Side-chain replacements in a minibinder against a Bacillaceae phosphoesterase

The starting design was a 73-residue minibinder that sat against a Bacillaceae phosphoesterase through its first helix and the preceding loop.

Target sequence: MNILVISDSHGWTDQLKAIISRHEHEVDQVIHVGDSELPEHAPELAGVNVVAGNCDVFSSFPNELECQWEGTTAYIAHGHHHGVKQTLAKLIDRAKEKGARIAIYGHSHIARAEEQDGVILINPGSVRLPKQYPEGTYCCLTIGNEHVDINYWTTAGKKATDLDKHFTL

Starting design: MIKEIIEPFEDGSVFAFARNEKGDTVVLEYKDDEIYMEINGETEPVPYDVEEMEDSEDVVLVFTVFIKRFLGQ

Predicted complex (target, then binder):
Amino acid sequence: MNILVISDSHGWTDQLKAIISRHEHEVDQVIHVGDSELPEHAPELAGVNVVAGNCDVFSSFPNELECQWEGTTAYIAHGHHHGVKQTLAKLIDRAKEKGARIAIYGHSHIARAEEQDGVILINPGSVRLPKQYPEGTYCCLTIGNEHVDINYWTTAGKKATDLDKHFTL
Amino acid sequence: MIKEIIEPFEDGSVFAFARNEKGDTVVLEYKDDEIYMEINGETEPVPYDVEEMEDSEDVVLVFTVFIKRFLGQ
Repeated sequence: MNILVISDSHGWTDQLKAIISRHEHEVDQVIHVGDSELPEHAPELAGVNVVAGNCDVFSSFPNELECQWEGTTAYIAHGHHHGVKQTLAKLIDRAKEKGARIAIYGHSHIARAEEQDGVILINPGSVRLPKQYPEGTYCCLTIGNEHVDINYWTTAGKKATDLDKHFTL
Repeated sequence: MIKEIIEPFEDGSVFAFARNEKGDTVVLEYKDDEIYMEINGETEPVPYDVEEMEDSEDVVLVFTVFIKRFLGQ
């Protein structure tokens, strides 16, 4: 199962469309992890599962989502309510409350995938305003029964393989 | 006349001001872990939880969104 994960696009439209178009026939689901700064019915977000970030306070997007991927539960939230710039502890606790093996977040603008306390924590980075990386990023997840692969891309569509991760479920 | 100012300061405080085409004004200020808002010179409840602001960058981004909405942009 293949998931396109995008976050922190901060009002960009053409770049968001380009990312989705680049992968649309290869992925089963598209997720935006917040701070899109777009209205609910923006054509760029059609068919996208979107959570609200701190810059989306006037939106009707949900604050969190749960997904079932190949029998694995994923918890999705922007992370601004969990203090993710300080620590992942609250995000991990919330994911565990949901029985989630995977937690996807944004907000920090730092592309990173790691495992802590039995939770695989995935930040796709920021499309527009990257931190700790020279270019904007997003990622594609490949999820099977026994594994998760996280493959990073730059906003411009170049593979960012130095960021890639693999985890055993 | 439309006017827009957003100024972060070295102490981590942030000031924002806008005036729309109708002449309505808004002031937003983040200082000492508090957020303050005036609309047309009257203090108003803020739509933000200050505890969700992890740094001044969060404040600048959120104030920018508010100002854009206030100006109809």

Target residues are marked as such throughout; all others belong to the binder. In the loop, Y48 lay against target V57, and E52 hydrogen-bonded to target H81. E54 rested on target G83 and K85, with hydrogen bonds to target H107 and the backbone of target K85 and Q86. D55 and the helix residue D58 formed salt bridges with target K85, as did E57 with target K131 and K68 with target E37. Also on the helix, V62 met target N54, V65 met target E37 and C55, and F66 and R69 leaned on target F58.

All structures were computer models, and effects on binding were predicted from them rather than measured. Each variant was made from the running best, initially the starting design, and compared with it.

(1) D55H+R69Q was a much poorer predicted binder. It could not be placed reliably on the target, so its new contacts were unknown. Histidine removed the negative charge that D55 had offered target K85, and glutamine shortened the side chain beside target F58. Either replacement could have been responsible.

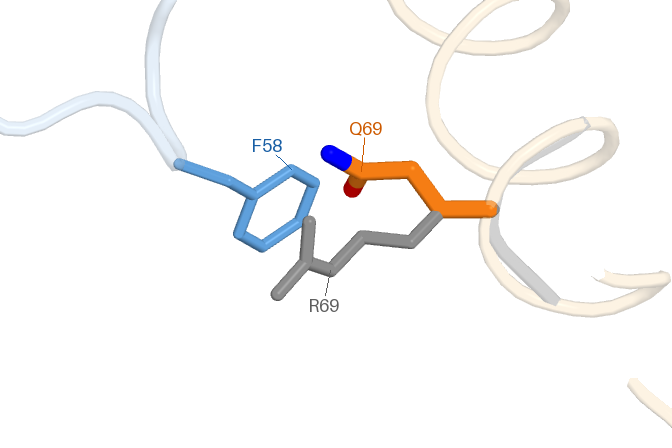
R69Q near target F58, with the variant overlaid on the earlier pose; in close-ups, the old side chain is gray, the new one orange and target residues blue. Each close-up shows one of several predicted models, with close polar atoms joined by dashes; the discussion ignores those that don't recur across predictions.

(2) L61P was predicted to impair binding severely. L61 had only grazed target H10, C55 and L129, yet the variant had no dependable binding position. Proline lacks the backbone NH needed for helical hydrogen bonding, so it probably distorted the helix that carried much of the interface.

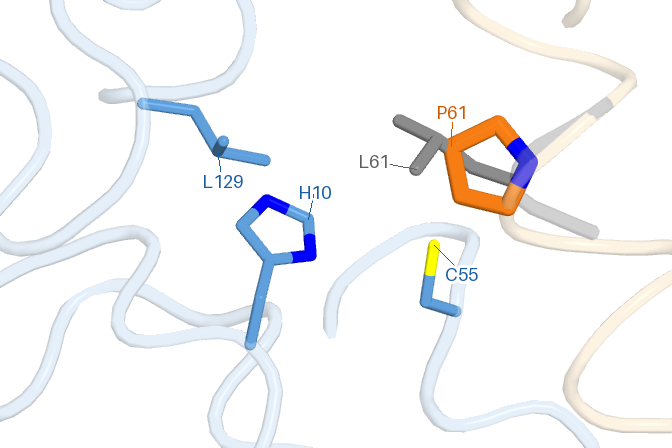
L61P with target H10, C55 and L129.

(3) For E54H+L61I, predicted affinity was far lower, and the placement of the binder was uncertain. Histidine probably could not reproduce the hydrogen bonds from E54 to target H107 and the backbone of target K85 and Q86. Isoleucine also suits a helix less well than leucine, so the replacement at position 61 may have contributed.

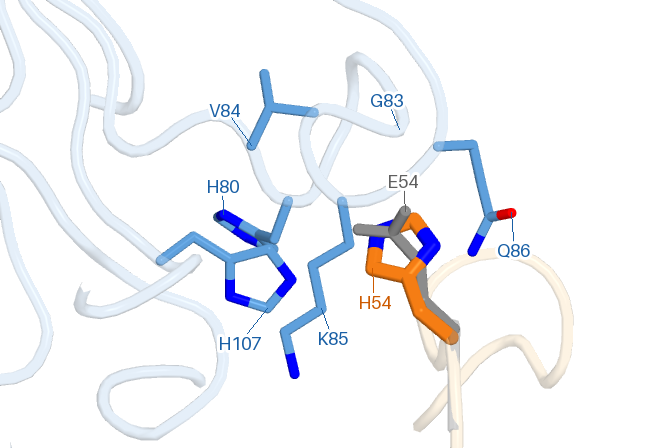
E54H overlaid on the earlier pose, with target H80, G83, V84, K85, Q86 and H107.

(4) Y48W+E54N was predicted to bind more weakly. No trustworthy model of the complex emerged. Asparagine is neutral and shorter than glutamate, and may have fallen short of the hydrogen-bonding partners of E54. The larger tryptophan ring may also have fitted poorly where Y48 had met target V57.

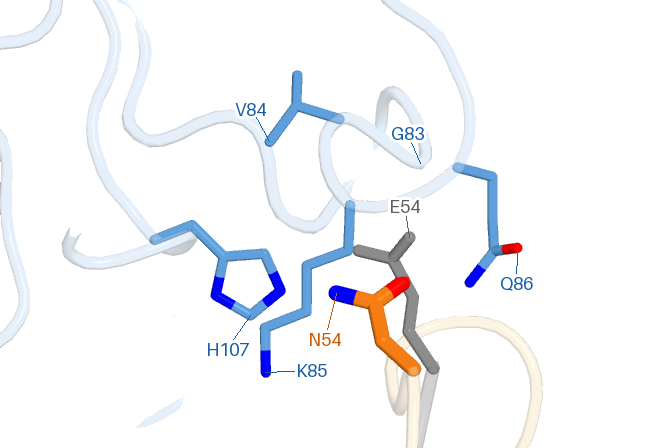
E54N overlaid on the earlier pose, with target G83, V84, K85, Q86 and H107.

(5) The predicted effect of D58Y+F66V was strongly negative. These helix replacements removed an acid that had paired with target K85 and an aromatic ring that had lain against target F58. Both losses were plausible causes, but the variant's position was too uncertain to show any new contacts.

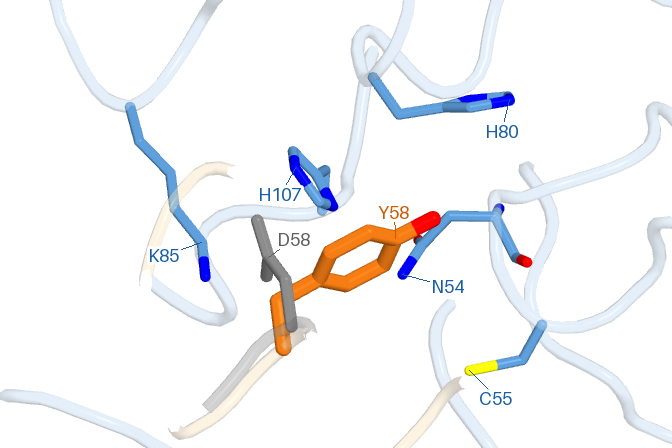
D58Y overlaid on the earlier pose, with target N54, C55, H80, K85 and H107.

(6) R69H+F70Y was a much better predicted binder and became the running best. H69 kept the contact with target F58, and Y70 joined it, whereas F70 had made no consistent target contact. V65 also reached target F58 and F66 reached target V57, although E54 lost its hydrogen bond to the backbone of target Q86 and V62 left target N54. Fuller enclosure of this hydrophobic patch probably outweighed those losses, but the share of each replacement was not isolated.

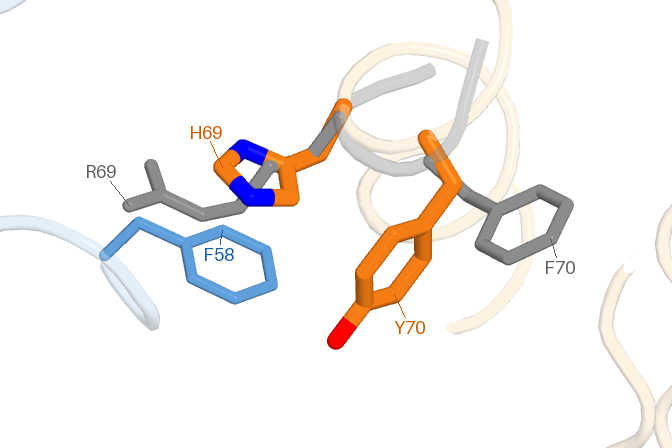
R69H+F70Y with target F58.

(7) Y48T+D58K was predicted to bind far more weakly, and its orientation on the target was unresolved. Lysine put a positive charge where D58 had paired with target K85, probably turning attraction into repulsion. Threonine was also likely too short to stand in for Y48, which in the running best touched target V57 and hydrogen-bonded to the backbone of target N54.

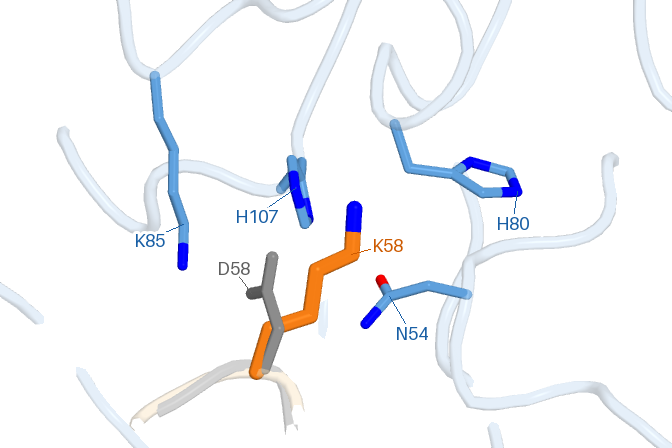
D58K overlaid on the earlier pose, with target N54, H80, K85 and H107.

(8) With E52N+D58Q, predicted affinity was lower. N52 only brushed target H80 and H81, whereas E52 had rested on target H81 and hydrogen-bonded to it. Q58 met target N54 in place of the salt bridge to target K85. E54 lost contact with target G83 and its backbone hydrogen bond to target K85, while V65 exchanged target C55 for V57. Together, the neutral amides appeared to loosen the polar end of the interface.

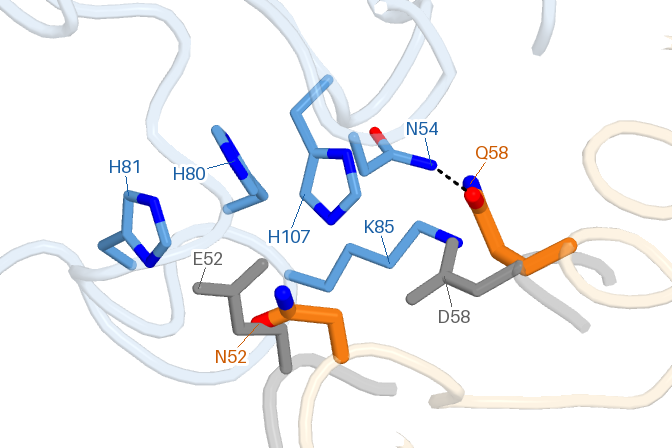
E52N+D58Q with target N54, H80, H81, K85 and H107.

(9) L61Y+F66M was predicted to impair binding greatly. Y61 kept the leucine's contact with target C55 and extended to target H109 and L129, but M66 lost the hold of F66 on target V57 and F58. Elsewhere, E52 met target H80, E57 formed a salt bridge with target K85, and D58 hydrogen-bonded to target H107. The added contacts did not compensate, perhaps because the ring at position 66 mattered more or because tyrosine crowded position 61.

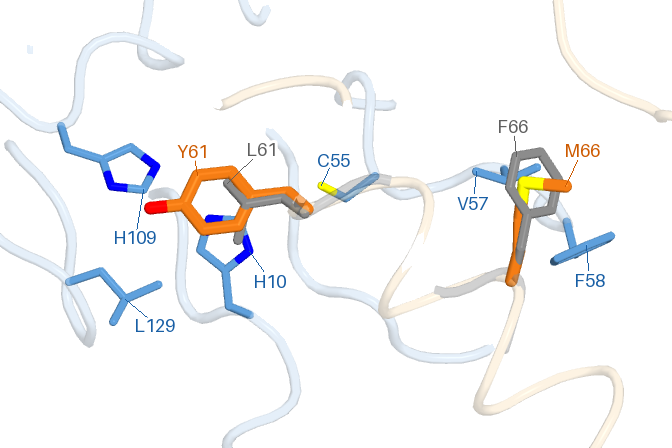
L61Y+F66M with target H10, C55, V57, F58, H109 and L129.

(10) R19I left predicted affinity essentially unchanged and was not carried forward. Position 19 lay on the second strand, where neither arginine nor isoleucine made a lasting target contact, consistent with the neutral result.

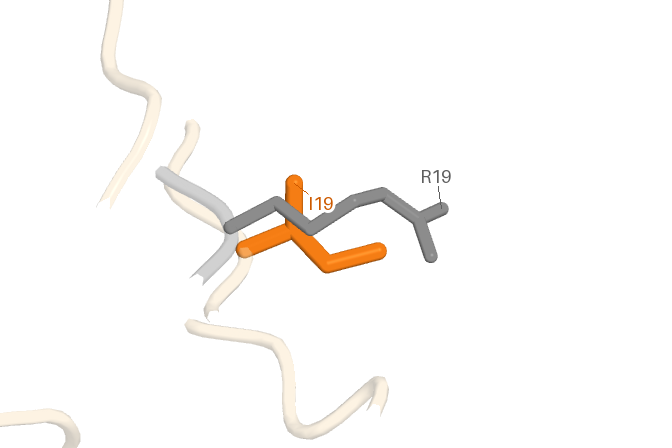
R19I, with no target residue close enough to be drawn.

(11) Y36T was predicted to improve binding and was kept in the running best. Neither side chain at this fourth-strand position engaged the target consistently, so direct contacts did not explain the gain. E54 did recover its hydrogen bond to the backbone of target Q86, suggesting an indirect effect on the loop from threonine, a smaller residue well suited to strands.

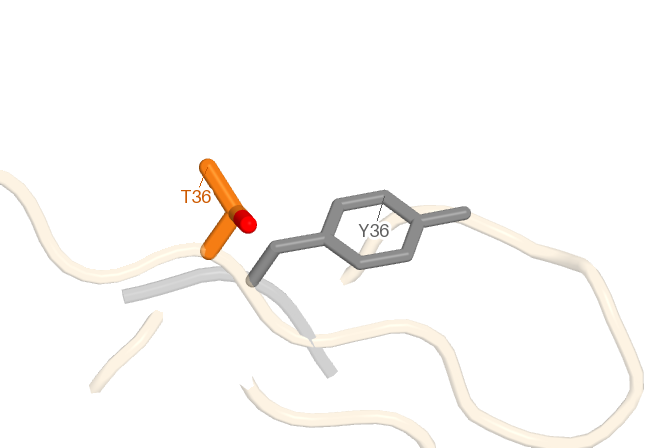
Y36T, with no target residue near enough to show.

(12) D55Y+H69V was a far poorer predicted binder, with no reliable bound arrangement. D55 had lain against target K85 and formed a salt bridge that a bulky, neutral tyrosine could not make. Valine removed the ring that H69 had set against target F58 and is also less favorable in a helix. Either change may have disrupted the fit.

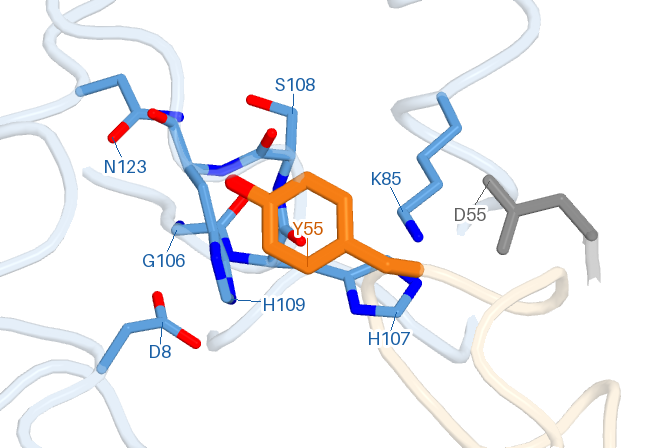
D55Y overlaid on the earlier pose, with target residues including D8, K85, H107 and H109.

(13) The predicted effect of D24N+M53N was negative. Position 24, on the third strand, had no regular target contact before or after, while the loop residue N53 gained a faint one with target Q86. E52 lost its contacts with target H81, which hydrogen-bonded to E51 instead, and E54 left target G83. This suggested that replacing residues outside the interface had shifted the loop.

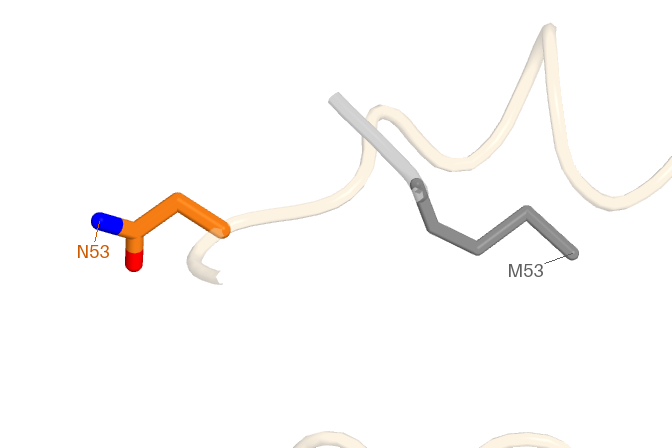
M53N, with the old binder overlaid on the new pose and no target residue close enough to be drawn.

(14) Predicted affinity was much lower for E57R+H69M. The complex could not be modelled with confidence. Arginine reversed the charge that had paired with target K131 and may have repelled it, while flexible methionine may have covered target F58 less well than the histidine ring.

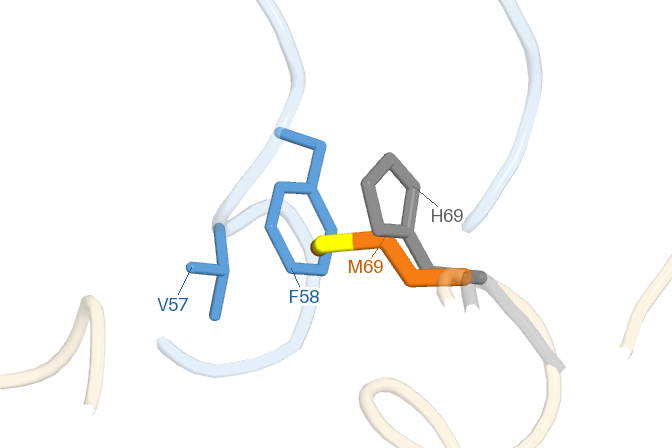
H69M overlaid on the earlier pose, with target V57 and F58.

(15) E54S+E57Q was predicted to bind more weakly. S54 still touched target K85 but lost target G83 and the hydrogen bonds to target H107 and the backbone of target K85 and Q86. Q57 reduced the salt bridge with target K131 to a hydrogen bond. D55 also sat less closely against target K85, and Y48 traded its packing against target N54 for a backbone hydrogen bond. The loss of reach and charge probably accounted for the result.

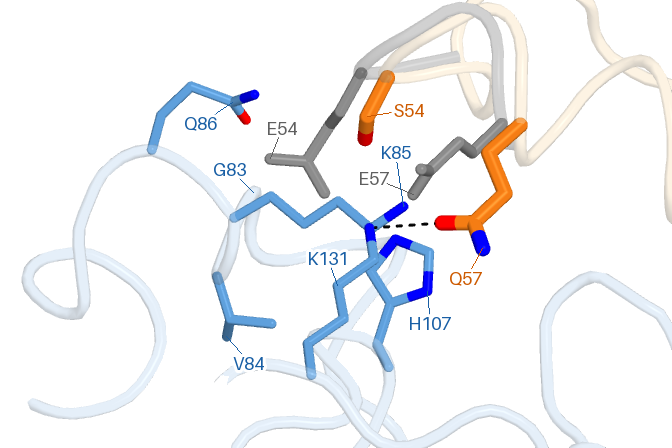
E54S+E57Q with target G83, V84, K85, Q86, H107 and K131.

(16) R19T+E52Y was predicted to bind more tightly and became the running best. T19, like R19, had no persistent target contact. Y52 lay against target H81 without the hydrogen bond that E52 had made, so contact between the two rings may have more than replaced that bond. A contribution from threonine on the strand could not be excluded.

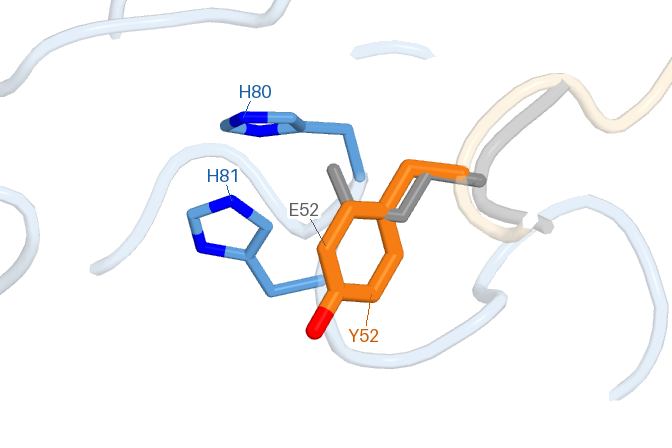
E52Y with target H80 and H81.

The best design overall was variant 16, which carried R19T+Y36T+E52Y+R69H+F70Y. It was a far better predicted binder than the starting design, and its interface was modelled with confidence.

Final design: MIKEIIEPFEDGSVFAFATNEKGDTVVLEYKDDEITMEINGETEPVPYDVEYMEDSEDVVLVFTVFIKHYLGQ

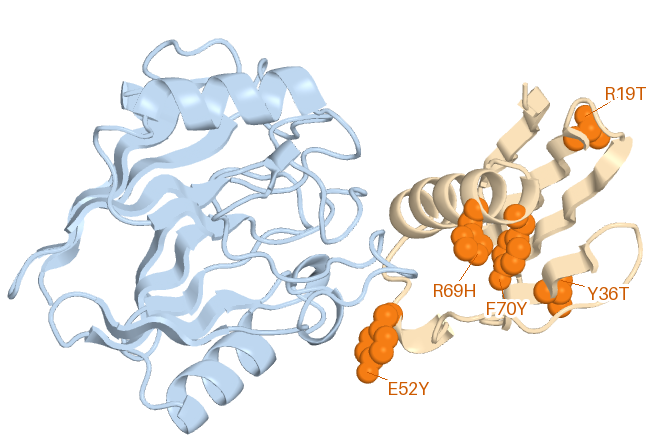
The whole final complex, with the target pale blue, the binder pale orange and side chains that differ from the start as orange spheres.

Against this target, the predictions favored a binder with an acidic region beside a largely nonpolar one. The acidic region had aspartates at positions 55 and 58 for target K85, glutamate at 57 for target K131, and glutamate at 54 to reach target H107 and the backbone of target K85 and Q86. Every variant that replaced one of these was a poorer predicted binder, although none was tested as a single replacement. Position 52 did not require a charge, and tyrosine served there against target H81.

Around target C55, V57 and F58, the predictions favored rings at F66, H69 and Y70 and aliphatic side chains at L61 and V65, with P47 and Y48 adding cover from the loop. Away from the interface, they preferred threonine to tyrosine at position 36. They disfavored proline within the helix, as well as variants that neutralized or reversed the acids facing the target lysines, removed the rings beside target F58, or displaced the loop from target H81 and G83.